Scientist: A tyrosine sits on a helix of our target, the head-to-tail stopper, amid lysines and arginines.

The target sequence is MSKKGIKVVDEIPPPKRPRRSGIDWDGPAQTARATGQPVLAATGVPESTVKSIRYYKRDPFMDSTGKIVATMRNSEVGEDGIRRGDVYFQWESNLNTNQKEN

The starting minibinder is SEEEIQDFAGDFLSVFTFSGDFEESKEVLRDLSRSEQIQVYRIVRDILKEDEDFTEDMTPEQKERMLKQVERQLRELEQ

This is the structural model for those sequences.
Amino acid sequence: MSKKGIKVVDEIPPPKRPRRSGIDWDGPAQTARATGQPVLAATGVPESTVKSIRYYKRDPFMDSTGKIVATMRNSEVGEDGIRRGDVYFQWESNLNTNQKEN
Amino acid sequence: SEEEIQDFAGDFLSVFTFSGDFEESKEVLRDLSRSEQIQVYRIVRDILKEDEDFTEDMTPEQKERMLKQVERQLRELEQ
């Protein structure tokens, strides 16, 4: 019987998430999901940057019960031709079920 | 995993569309294996080429420039 107790921790840490975008989407998404209320997630961001969140296949952005939906308001097209604005997150349930707002 | 690769594609696109800086955006994928980077760049390429909803608010010049940079990188990795 070989002795156990010698451990090589060879698990490579997960790749670092990009915090360099200047936008922390996770916080607002978690709040919108937890509260069920609209949350101002960011200001002055490109619309295409906002759409990148659709590729997060994880909590809090989506699961089997719903997903975060982003809505842009107060947008303007800048001199560079890029539309930027204020982004709100809302949780959109895809359950058609027992929860009636009436 | 497939969900993780999608996550990195989103992260890459977020940085790339926000900054416009391809070299900064490449740092998002620095710690991925070559095989994983290829998978991410293929997704990004396909989004830029095929996802009209994603790209409708980009200028044609921005879209073309970004696509060329991604395709060049992908070509280097696949060699």

Colleague: That tyrosine is target Y55. Every structure and outcome here comes from prediction rather than measurement, so real binding may differ.

Scientist: The opening round is M58→L, in a binder loop that only grazes target S48. Does predicted binding go down?

Colleague: No, it stays level. Leucine also just brushes S48, so probably little depends on it. The starting design remains the incumbent, our best so far.

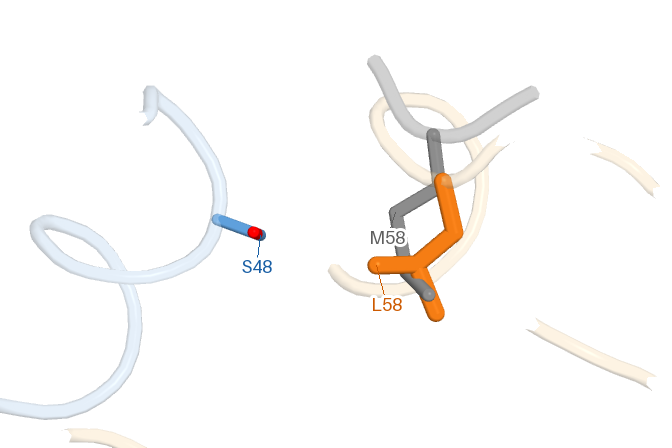
M58→L beside target S48, with the old side chain gray, the new one orange and target residues blue. These views use one predicted model apiece and draw its polar contacts as dashes; a bond that most other predictions lack is treated as absent in the text.

Scientist: In binder helix 4, D53 forms salt bridges with target K51 and R54, while F54 packs against target S48, K51 and Y55. Is D53→E/F54→Q predicted to bind more tightly?

Colleague: No, less tightly, and no reliable bound arrangement emerges. Losing the aromatic ring may hurt, but the substitutions aren't separated.

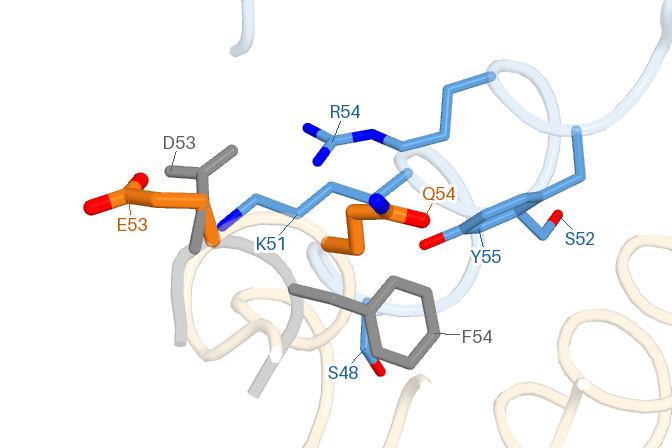
D53→E/F54→Q overlaid on the earlier pose, near target S48, K51, R54 and Y55.

Scientist: Binder E4 has no lasting contact, and E56 pairs with target K51. Describe how E4→V/E56→W binds.

Colleague: More weakly than the incumbent, by prediction, with its placement uncertain. Tryptophan cannot form that salt bridge, which could contribute.

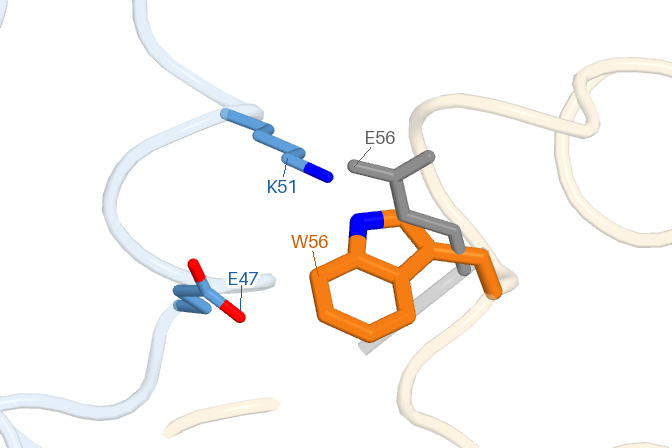
E56→W near target E47 and K51.

Scientist: Binder V15, in helix 1, rests against target S21. Rate V15→I.

Colleague: Neutral for predicted binding, most likely. Isoleucine keeps that contact, and its extra carbon apparently adds little. We keep valine.

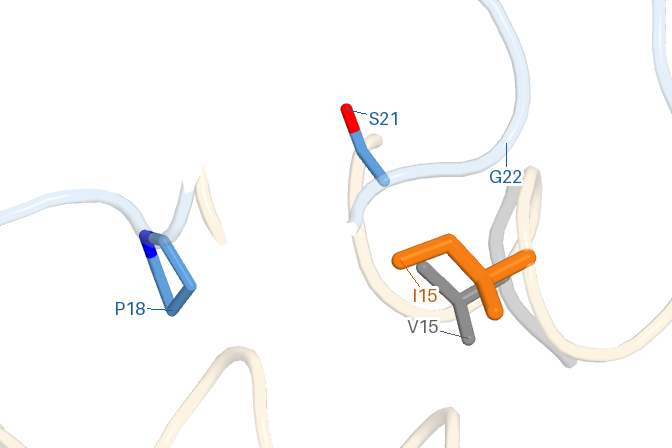
V15→I near target P18, S21 and G22.

Scientist: Binder V28, in helix 2, touches target P18. Binder D57 pairs with target K51 but lies against the like-charged E47. Which binds more tightly, V28→Q/D57→Q or the incumbent?

Colleague: The incumbent is predicted to. The variant has no dependable docking, so I can't trace the cause to either glutamine.

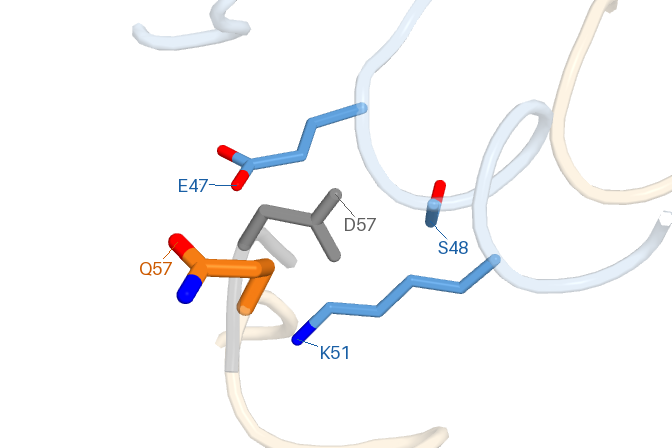
D57→Q near target E47, S48 and K51.

Scientist: Binder D11 pairs with target R17 and hydrogen-bonds to Y56. True or false: D11→T/D57→N weakens binding.

Colleague: False; predicted binding barely shifts, and the incumbent stays. T11 keeps the hydrogen bond, and N57 forms one with target E47. Relieving the repulsion may offset the lost salt bridges.

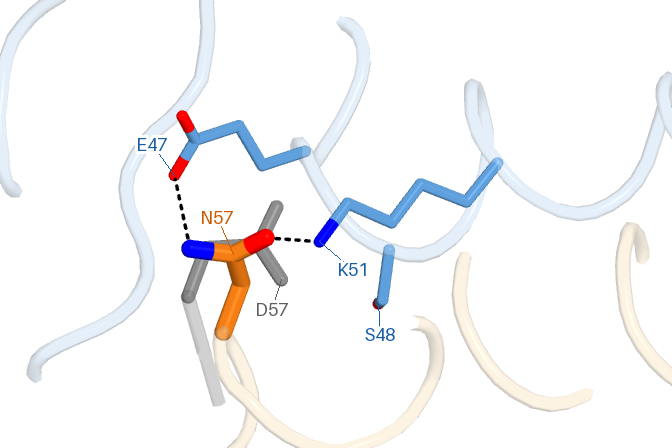
D57→N near target E47, S48 and K51.

Scientist: In binder helix 1, Q6 leans on target K57, and S14 skims target S21, W25, T49 and S52. Does binding drop with Q6→E/S14→H?

Colleague: No, it is modelled as level. H14 nestles against target G22, I23, W25 and T49, and E6 reaches target Y55, but binder F54 loses Y55. The changes may cancel, and neither substitution is kept.

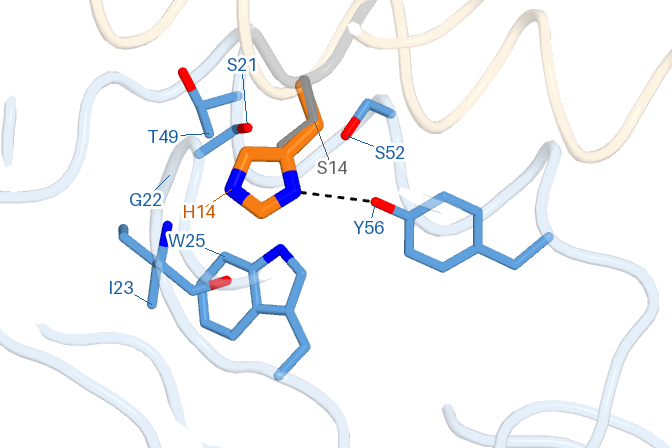
S14→H among target G22, I23, W25, T49 and Y56.

Scientist: Does Q6→S, at that same contact with target K57, bind more tightly than the incumbent?

Colleague: Yes, more tightly in the prediction. Serine still touches K57 and hydrogen-bonds to the backbone of target Y55, a bond its short side chain seems to suit. This becomes the incumbent.

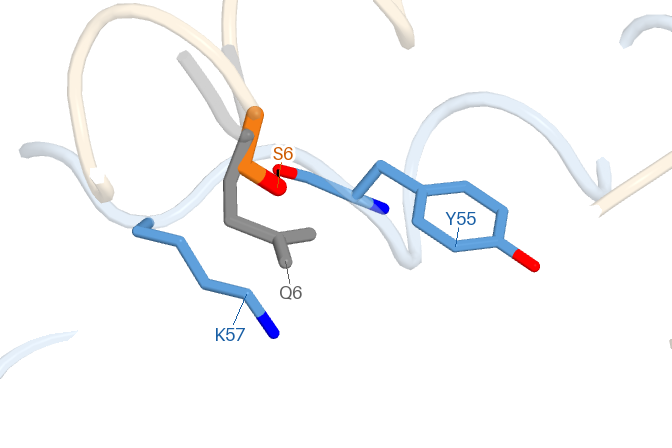
Q6→S near target Y55 and K57.

Scientist: Binder D53 now pairs with target R54 and makes a backbone hydrogen bond to K51, while D57 still lies between target E47 and K51. Describe D53→W/D57→A.

Colleague: It is expected to bind more tightly, and both substitutions carry forward. W53 keeps the backbone bond and packs on target K51 and R54, while A57 fits against E47, S48 and K51. Lysine and arginine have long hydrocarbon stems that a ring can cover, and alanine removes the repulsion. Either could explain the gain.

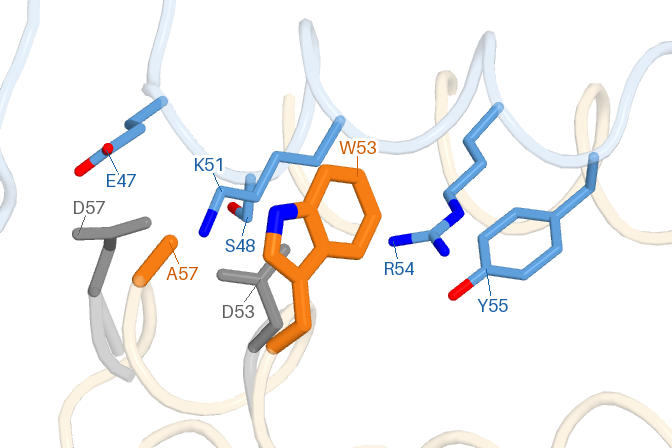
D53→W/D57→A near target E47, S48, K51, R54 and Y55.

Scientist: Rate W53→E/T55→V, which replaces that ring on target K51 and R54, along with a binder threonine that has no stable contact.

Colleague: Very harmful to predicted binding, most likely. E53 forms salt bridges with K51 and R54, and V55 stays off the target. However, binder F54 loses target Y55, and binder E56 loses K51. Charge pairing may be a poor trade for aromatic packing here.

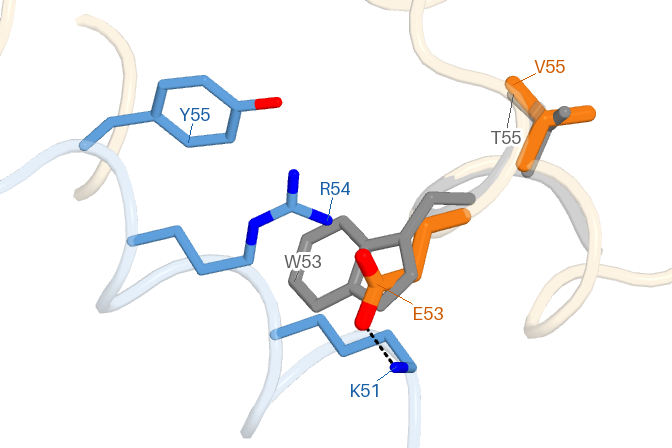
W53→E/T55→V near target K51, R54 and Y55.

Scientist: Binder D7 hydrogen-bonds to the backbone of target K57 and touches R58. Binder I47, in helix 3, packs against target Y55. Which binds more tightly, D7→W/I47→W or the incumbent?

Colleague: The incumbent, by a wide predicted margin. The variant finds no convincing position, perhaps because one or both tryptophans crowd the interface.

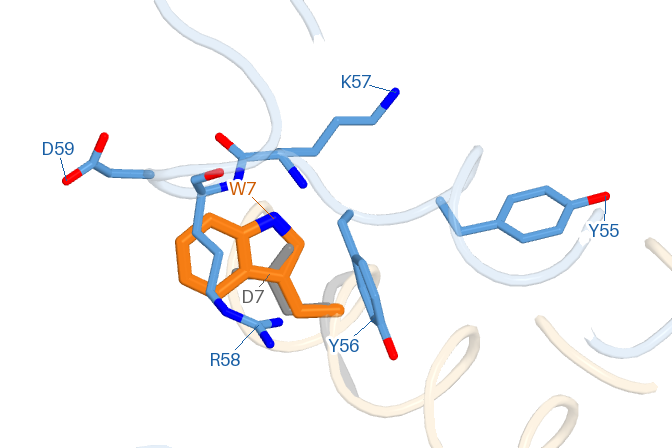
D7→W overlaid on the earlier pose, near target Y55, Y56, K57 and R58.

Scientist: Binder S14 now hydrogen-bonds to target W25, and T59, in a loop, touches target G81. True or false: S14→Y/T59→S weakens binding.

Colleague: True, it is predicted to be much weaker. Y14 trades that bond for packing on target R20, W25 and T49 and bonds to the backbone of S21 and I23. S59 loses G81. The contacts don't explain so large a drop, and bulk alone is doubtful, since the histidine variant held level.

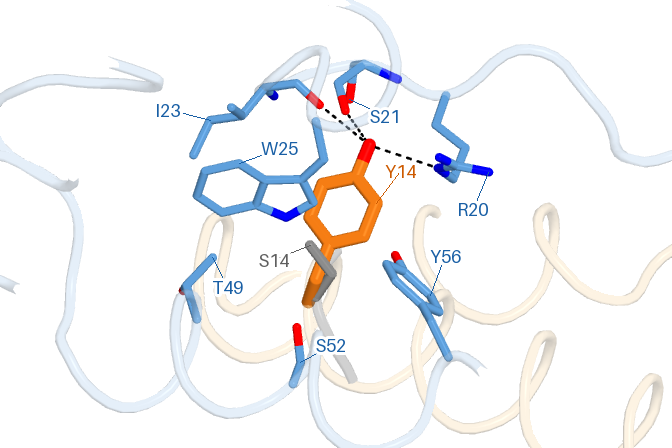
S14→Y among target R20, S21, I23, W25 and T49.

Scientist: Binder S6 bonds to the backbone of target Y55 and touches K57. Does binding fall with the reversal S6→Q?

Colleague: Yes, predicted binding goes down. Glutamine only grazes those residues, and binder E3 slips off K57. That again suggests serine's hydrogen bond matters.

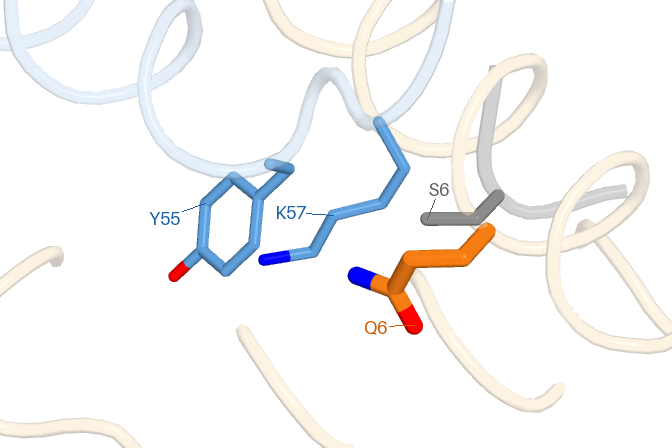
S6→Q near target Y55 and K57.

Scientist: Binder D7 contacts target K57 and R58. Binder E24, in helix 2, touches target R20 and hydrogen-bonds to S21. Does D7→N/E24→A bind more tightly?

Colleague: Yes, it is computed to, and becomes the incumbent. N7 keeps aspartate's contacts, A24 makes no lasting ones, and binder S6 loses target K57. These contacts don't account for the gain, and neither substitution can be credited alone.

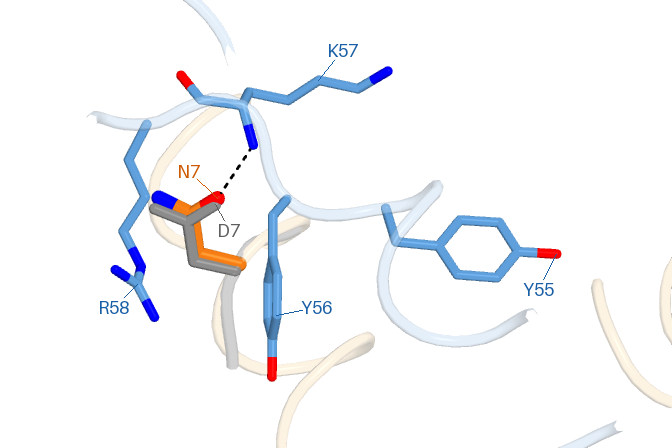
D7→N near target Y55, Y56, K57 and R58.

Scientist: Describe N7→S/W53→E, which alters the binder's contact with target K57 and R58 and its ring on K51 and R54.

Colleague: Predicted binding is far weaker. S7 preserves asparagine's contacts. E53 forms salt bridges but loses the packing and backbone bond at target K51, and binder F54 again leaves Y55. I suspect the glutamate, though it never appears alone.

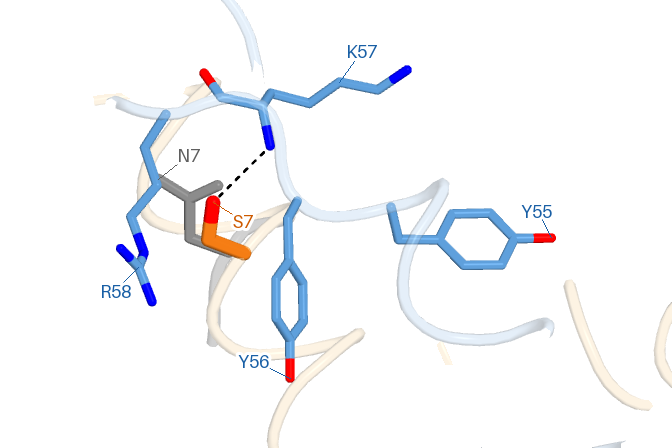
N7→S near target Y55, Y56, K57 and R58.

Scientist: Binder D11 bonds to and packs on target Y56, while F54 lies against target S48, K51, S52 and Y55. Rate D11→E/F54→I.

Colleague: Most likely very harmful to modelled binding. E11 keeps the hydrogen bond but packs on target P18 instead. I54 touches target K51, R54 and Y55 but misses S48 and S52, and binder L13 loses Y55. A flat ring may fit this helix better, though E11 could share the blame.

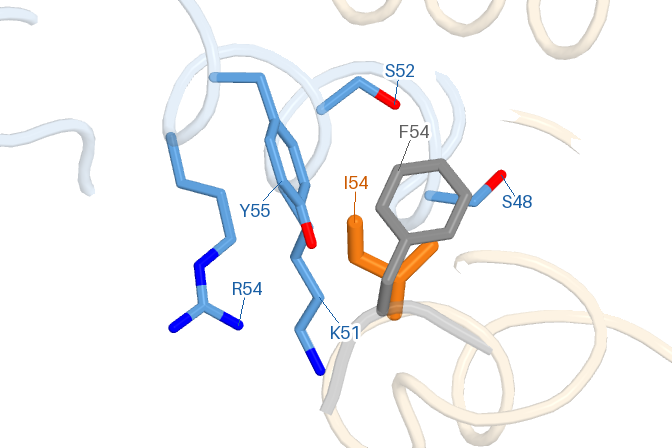
F54→I near target S48, K51, S52, R54 and Y55.

Scientist: Which design comes out best?

Colleague: The incumbent, carrying Q6→S/D7→N/E24→A/D53→W/D57→A. It is predicted to bind far better than the start, with a confidently modelled interface.

Its sequence is SEEEISNFAGDFLSVFTFSGDFEASKEVLRDLSRSEQIQVYRIVRDILKEDEWFTEAMTPEQKERMLKQVERQLRELEQ

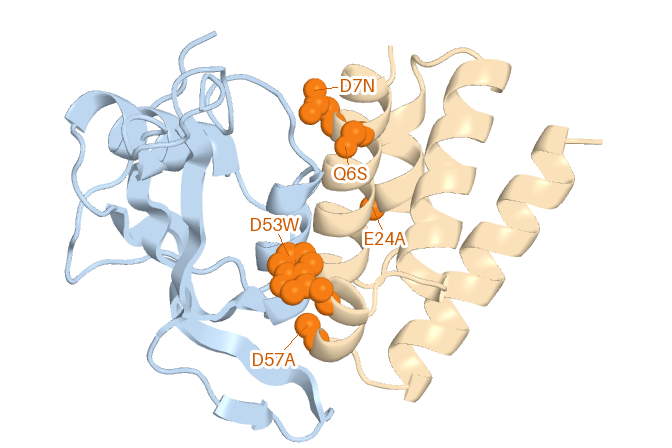
The final complex, with the target pale blue, the binder pale orange and side chains changed from the start as orange spheres.

Scientist: What does this target want from a binder?

Colleague: The predictions favor surrounding target Y55 with the binder's hydrophobic L13, I47 and F54, plus a hydrogen bond from D51. Binder T17 and F18 hold target T49, though no round varies them.

In helix 1, they favor compact polar side chains: S6 for the backbone of target Y55, N7 for that of K57, D11 for Y56 and S14 for W25. Serine at binder position 6 is the only gain shown in isolation. In helix 4, they favor aromatic rings at 53 and 54 over target K51, acidic E56 paired with that lysine, and a small neutral residue at 57 beside target E47.

On evidence from paired substitutions, they discourage glutamate at binder position 53, losing the ring at 54, tyrosine at 14, and tryptophan at 7, 47 or 56. Despite this site's positive charge, the favored design has fewer acidic residues than the start.